# Substitutions in a minibinder against a Spirosoma TerB family protein

The target was a TerB family tellurite resistance protein from Spirosoma, possibly a single domain of it.

Target sequence: MYSPEISLGFGSIVYALSKLDGHVQKEETQIAQFLLSEGPHSALALSGYFLRESVQESAEDAYAFGMRRLIDKRAELTERTKRRFVTILLRVARSHEGMSPAELLFIRTFWRDIQPL

Starting binder sequence: MSKKKDDDDEDDDDDKIIKKELKKKIKKLIKLLDKTFEELDELETEYEEAKKKGKNSEKAKELKKKIVKVIIKIDKIETKLEKAKEELKELKD

Structure prediction before any mutation:
Amino acid sequence: MYSPEISLGFGSIVYALSKLDGHVQKEETQIAQFLLSEGPHSALALSGYFLRESVQESAEDAYAFGMRRLIDKRAELTERTKRRFVTILLRVARSHEGMSPAELLFIRTFWRDIQPL
Amino acid sequence: MSKKKDDDDEDDDDDKIIKKELKKKIKKLIKLLDKTFEELDELETEYEEAKKKGKNSEKAKELKKKIVKVIIKIDKIETKLEKAKEELKELKD
């Protein structure tokens, strides 16, 4: 599948989505853990998420870190993988209530950033 | 669940029919999801072209609304797909 670096980076991006409001909700953490555990190199993806949660990294810094990992390994990103990443973000965004405008903008921004890679 | 009431009774035959229908539904939903992502790509490309002519133009505003609706549609399709997959997983072979 894809390399561990992509899994680490995507875990960081899922955290960034969860952190948008300044506070990660329990429901978002639970669905993020479930969905990241289904992917390749799940231990690294979970580390990308939970280490940042433990130190309360900003959403902006987590997004930049995650996107750098994806850009560095962009040759491994298939269209199927890019689309799967978007659907995971959508499921996390609506985990405890409907998707907020900020979350929708985040996911659109992610698609615009990842699609040309 | 602890245990079935009966081994290999009429429920197995019904499960096979329902399982086949769910597999067909899943295949159709995957195709629809792919087409919807293609629509999103096309709309984002059109938006970038319209934005060159004025980011607050009437065309750019219309395209942004369509993009939001397509992202919401992707979410709805994914929800139906995950539900169908869960239902399939719950059926016995």

Every structure and outcome below was computed, and none was measured in an experiment.

## 1. Candidate F37N, E44Q

The starting design served as the first reference, meaning the best design so far. In binder helix 1, Phe37 lay against target Arg83, Val86, Thr87 and Trp111, while Glu44 formed salt bridges with target Arg108 and Arg112. Together, F37N and E44Q were predicted to impair binding severely. No reliable placement of the binder emerged. The loss of an aromatic surface, a complementary charge or both may have been responsible.

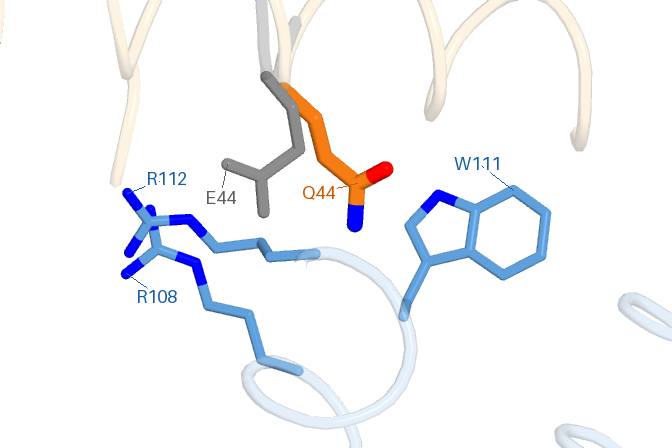
E44Q overlaid on the reference pose near target Arg108, Trp111 and Arg112, with the old side chain gray, the new one orange and target residues blue. In every panel, a dashed line is a polar contact in that particular model; a bond that most other predictions lack is treated as absent in the text.

## 2. Candidate K85E

K85E reversed the charge of a residue in binder helix 2 that had no consistent contact with the target. The modelled interaction got weaker, and the binder's position became uncertain. Direct contacts did not explain this result.

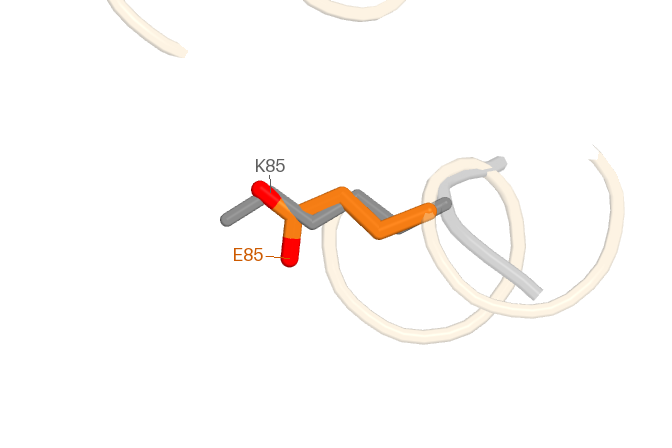
K85E overlaid on the reference pose, with no target residue near enough to be drawn.

## 3. Candidate E44V, E78R

Binder Glu44 paired with target Arg108 and Arg112. Glu78, in helix 2, formed a salt bridge with target Arg84 and rested against Thr87 and Arg91. With E44V and E78R, the modelled interaction became much weaker and no dependable pose was found. Removing two acids and adding a positive charge probably suited this arginine-rich surface poorly.

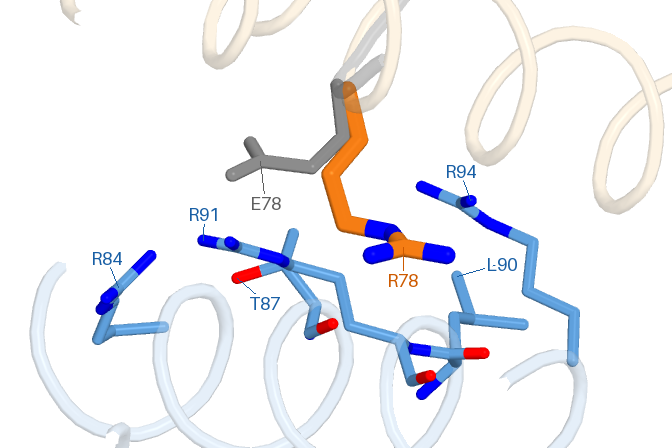
E78R overlaid on the reference pose near target Arg84, Thr87, Leu90, Arg91 and Arg94.

## 4. Candidate D34N, E38D

Both substitutions lay in binder helix 1, where Asp34 formed a salt bridge with target Arg83 and Glu38 only grazed it. The pair was predicted to improve binding, and this candidate became the reference. Asp38 took over the salt bridge, while Asn34 made a backbone hydrogen bond with Arg83. Engaging the arginine from both positions may have held it better, although neither substitution was tested alone.

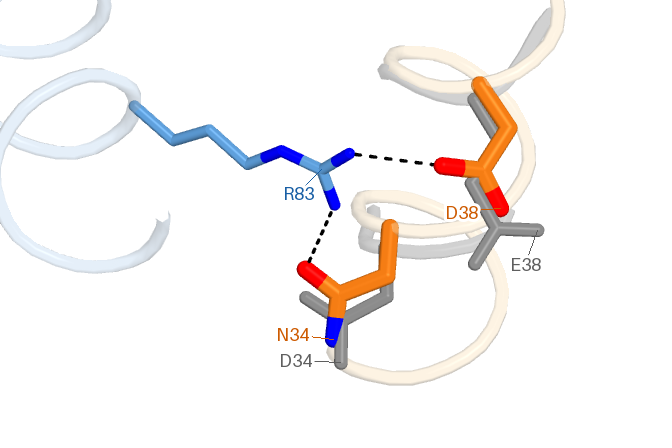
D34N and E38D beside target Arg83.

## 5. Candidate E44D, T79I

E44D shortened the binder acid that paired with target Arg108 and Arg112. T79I removed a helix 2 hydroxyl that hydrogen-bonded to target Arg94. The modelled interaction weakened, and the binder adopted a different pose. Asp44 now hydrogen-bonded to target His41 and lay against it and target Leu44, while Ile79 had no lasting contact. The shorter acid may have been unable to reach its original partners, but the shift in pose obscured the role of each substitution.

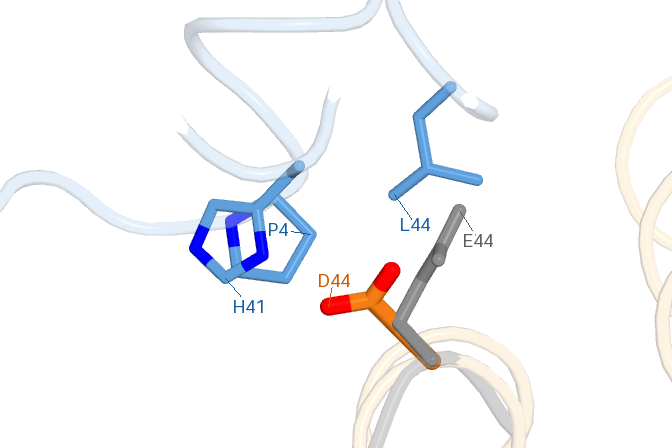
E44D near target Pro4, His41 and Leu44, with the reference binder overlaid on the candidate's pose.

## 6. Candidate E44Y, E48D

In binder helix 1, Glu44 formed salt bridges with target Arg108 and Arg112, and Glu48 also paired with Arg112. A large loss of predicted binding followed E44Y and E48D, leaving no trustworthy pose. Every replacement of Glu44 had fared poorly, suggesting that both its charge and its length mattered, though each had come with a second substitution.

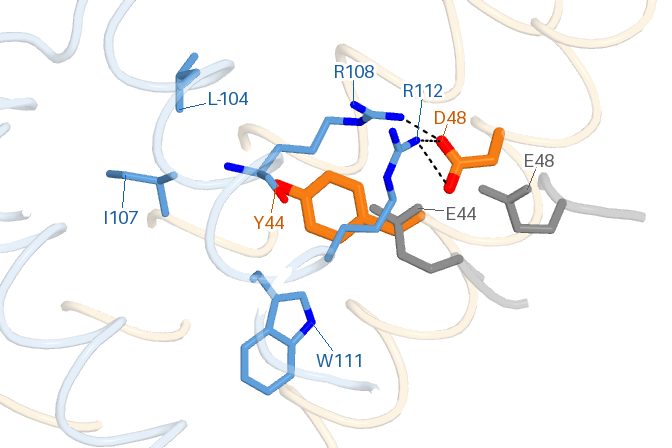
E44Y and E48D with target Leu104, Ile107, Arg108, Trp111 and Arg112.

## 7. Candidate I67Q

Ile67, in binder helix 2, rested against target Arg108. Making it polar with I67Q was predicted to impair binding. Gln67 kept the contact and added a hydrogen bond to Arg108, but binder Glu44 lost its salt bridges to Arg108 and Arg112. The new bond may have drawn Arg108 away from a more valuable partner.

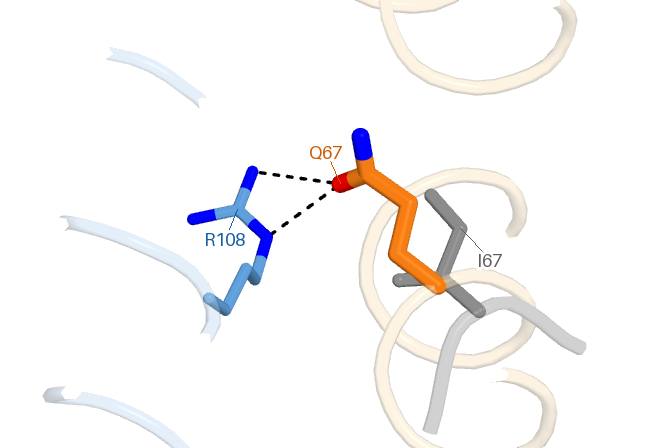
I67Q beside target Arg108.

## 8. Candidate L33V, L40F

In binder helix 1, Leu33 made only marginal contact with target Thr87, and Leu40 lay against target Trp111. The modelled interaction was far weaker with L33V and L40F, and the binder could not be placed reliably. A rigid phenyl ring may have crowded Trp111, or valine, which favors helices less than leucine, may have unsettled the helix.

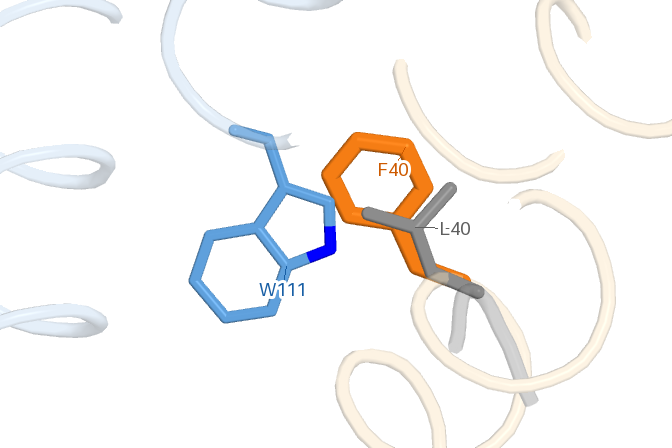
L40F beside target Trp111.

## 9. Candidate D38Y, D75F

These substitutions exchanged binder acids for aromatic residues. Asp38 paired with target Arg83, while Asp75, in helix 2, paired with target Arg94 and contacted Leu90. Predicted binding fell sharply, with no well-defined pose. The rings probably could not compensate for the lost charge pairing, and their bulk may have added strain.

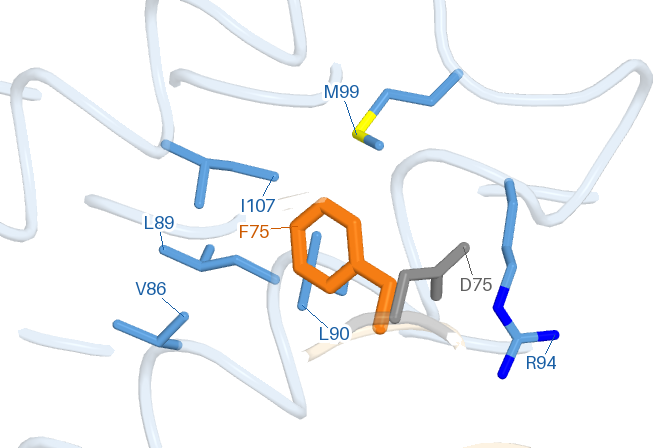
D75F overlaid on the reference pose near target Leu90, Arg94, Met99 and neighboring residues.

## 10. Candidate L33K

L33K placed a positive charge in binder helix 1, where leucine had just brushed target Thr87. The modelled interaction was essentially unchanged, so the reference was retained. Lys33 was equally peripheral to Thr87, suggesting that this position contributed little directly to the interface.

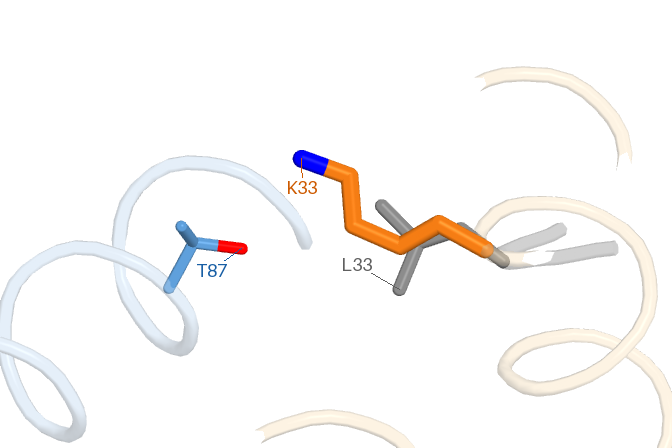
L33K near target Thr87.

## 11. Candidate T79Y

Binder Thr79 hydrogen-bonded to target Arg94 from helix 2. T79Y made no appreciable difference to predicted binding and was not carried forward. Tyr79 lay against Arg94 without the hydrogen bond. Contact between the ring and the arginine may have roughly offset that loss.

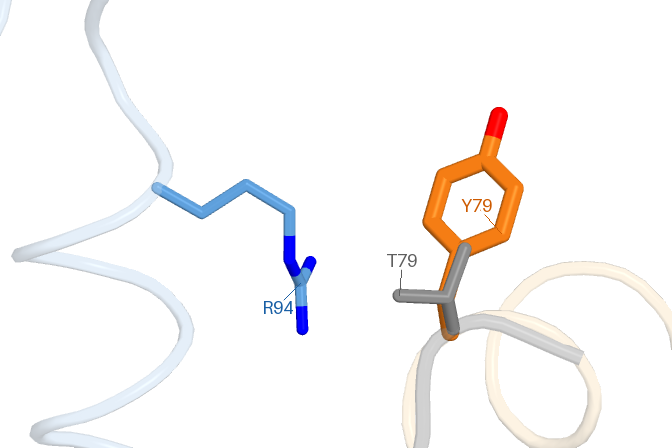
T79Y beside target Arg94.

## 12. Candidate F37Y, D41Q

Binder Phe37 sat among target Arg83, Val86, Thr87 and Trp111. One helical turn away, Asp41 contacted and hydrogen-bonded to Trp111, close to the like charge of target Glu79. Combining F37Y with D41Q greatly weakened the modelled interaction and left the pose unresolved. As glutamine should have relieved the repulsion, a poor fit for the tyrosine hydroxyl in a largely nonpolar site was plausible, but it was not tested separately.

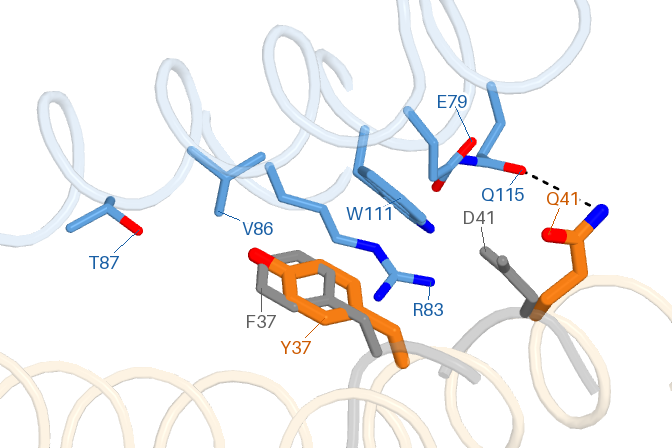
F37Y and D41Q with target Glu79, Arg83, Val86, Thr87, Trp111 and Gln115.

## 13. Candidate I67D, V68R

In binder helix 2, Ile67 contacted target Arg108 and Val68 contacted target Leu104. Charging both positions through I67D and V68R was predicted to impair binding greatly. No credible pose remained. Both sites probably favored nonpolar contact, and an arginine at 68 may also have been repelled by Arg108.

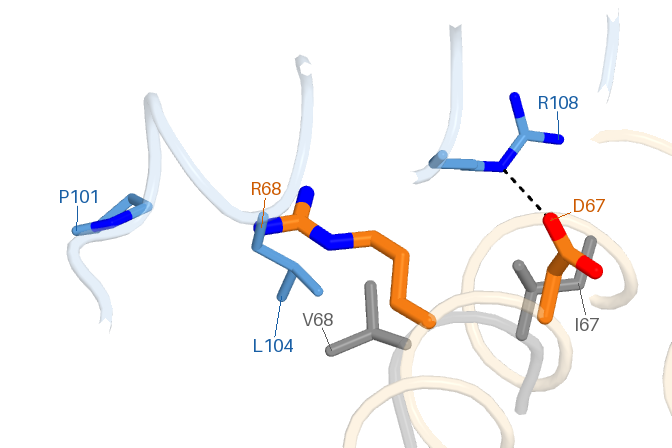
I67D and V68R with target Pro101, Leu104 and Arg108.

## 14. Candidate D41K, E78D

D41K reversed the charge of the binder residue that hydrogen-bonded to target Trp111 and sat near target Glu79. E78D shortened the binder acid that paired with target Arg84 and lay against Thr87 and Arg91. The modelled interaction became much stronger, making this candidate the new reference.

Lys41 formed a salt bridge with target Glu79, and Asp78 switched to salt bridges with target Arg91 and Arg94. Meanwhile, binder Phe37 lost contact with Thr87, and binder Glu44 and Glu48 lost their salt bridges to Arg112. Turning repulsion into attraction and repositioning the acid probably outweighed these losses, though the gain could not be divided between the substitutions.

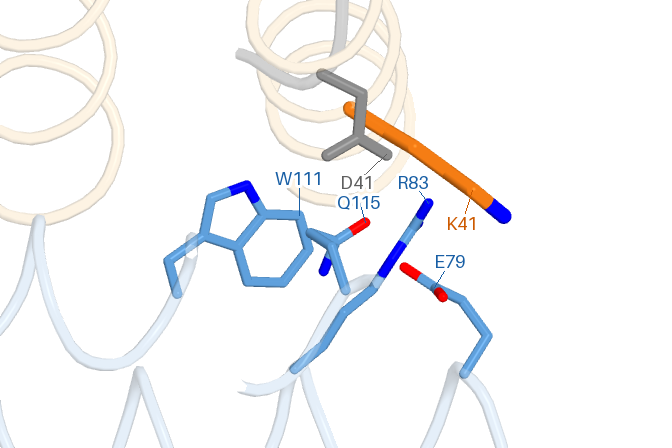
D41K with target Glu79, Arg83, Trp111 and Gln115.

## 15. Candidate V68A, D78E

V68A trimmed the binder side chain resting on target Leu104, and D78E restored the longer acid where Asp78 paired with target Arg91 and Arg94. Predicted binding dropped steeply. Ala68 scarcely reached Leu104, and Glu78 returned to its salt bridge with Arg84. Binder Phe37 regained contact with Thr87, but binder Ile72 lost Leu104 and Asp75 lost a contact with target Met99. Helix 2 appeared to sit less snugly, which either substitution could have caused.

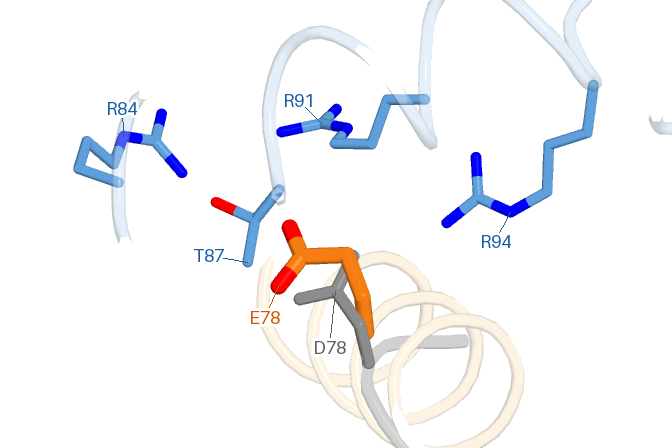
D78E with target Arg84, Thr87, Arg91 and Arg94.

## 16. Candidate L40M

Leu40, in binder helix 1, lay against target Trp111. With L40M alone, the modelled interaction got stronger, and the candidate replaced the reference. Met40 kept the Trp111 contact, and binder Ile71 gained one with target Ile107. The flexible, unbranched methionine may have fitted the indole ring better than leucine or phenylalanine, allowing the neighboring helix to settle closer.

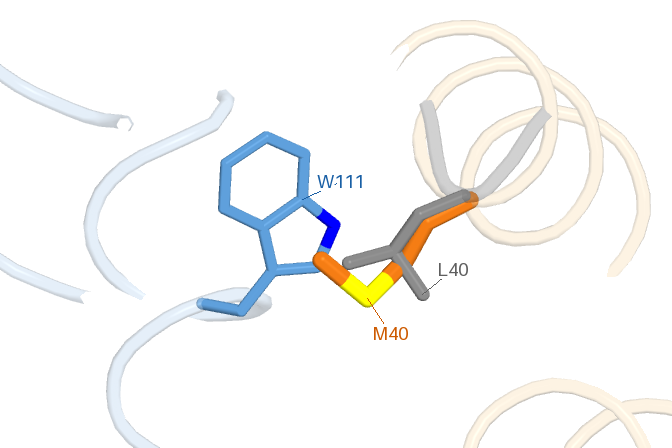
L40M beside target Trp111.

## 17. Candidate I67V, D75N

Binder Ile67 contacted target Arg108, while Asp75 paired with target Arg94 and lay against Leu90 and Met99. Although I67V and D75N were both conservative, they were predicted to impair binding severely, and no reliable pose was obtained. Asparagine kept the size of aspartate without its charge, so losing the salt bridge was a likely cause. Reduced contact from the smaller valine may also have contributed.

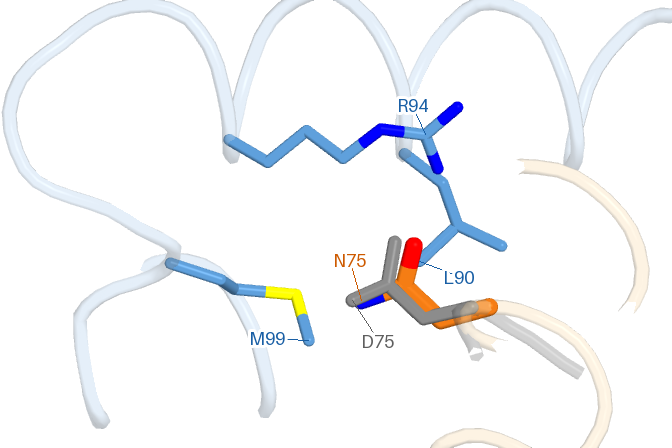
D75N overlaid on the reference pose near target Leu90, Arg94 and Met99.

## 18. Candidate V68F

V68F enlarged the binder helix 2 residue that rested on target Leu104. Predicted binding stayed about level, and the reference was kept. Phe68 reached target Leu105 and Arg108 as well as Leu104, but binder Ile71 lost its contact with Ile107. The local gain may have been cancelled by looser contact nearby.

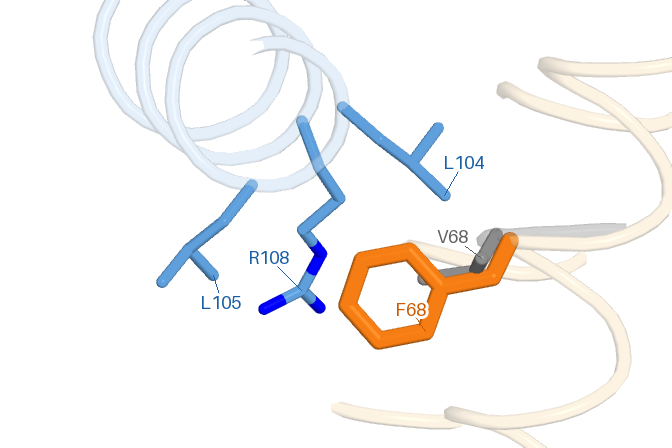
V68F with target Leu104, Leu105 and Arg108.

## The best design and the target's preferences

Candidate 16 was the best overall, carrying D34N, E38D, L40M, D41K and E78D. Its interface was modelled with confidence, and its predicted binding was far stronger than that of the starting design.

Final binder sequence: MSKKKDDDDEDDDDDKIIKKELKKKIKKLIKLLNKTFDEMKELETEYEEAKKKGKNSEKAKELKKKIVKVIIKIDKIDTKLEKAKEELKELKD

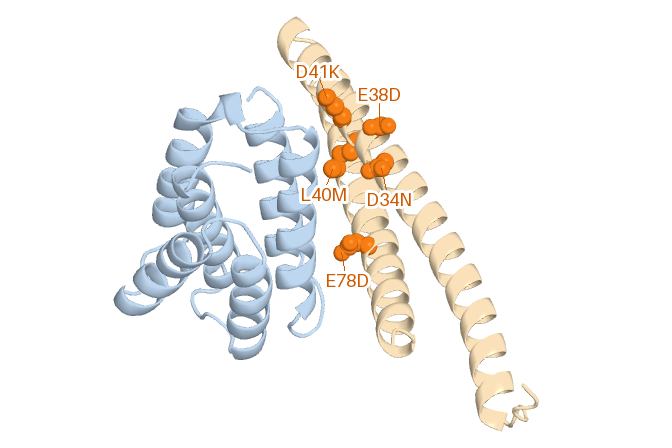
The final complex, with the target pale blue, the binder pale orange and side chains that differ from the start shown as orange spheres.

The predictions favored a nonpolar center bordered by matched charges. On binder helix 1, they favored Phe37 against target Arg83, Val86 and Trp111, with flexible Met40 also on Trp111. On helix 2, Ile67, Val68, Ile71 and Ile72 covered the target patch formed by Leu104, Ile107 and Arg108, while Ile74 met Leu90. Of these, positions 71, 72 and 74 were never varied.

Around this center, the predictions favored acids of suitable length facing the target's arginines: binder Asp38, supported by Asn34, at Arg83; Glu44 at Arg108; and Asp75, Asp78 and Glu82 at Arg91 and Arg94. Binder position 41 faced target Glu79, and the best design placed lysine there. Lysine at 33, phenylalanine at 68 and tyrosine at 79 were tolerated without benefit.

The predictions disfavored polar residues at binder position 67 and an acid at 85. Evidence from paired substitutions, and therefore less certain, also argued against replacing Phe37 or Glu44, removing the charge at 75, placing a rigid ring at 40, shrinking or charging position 68, and putting a positive charge at 78.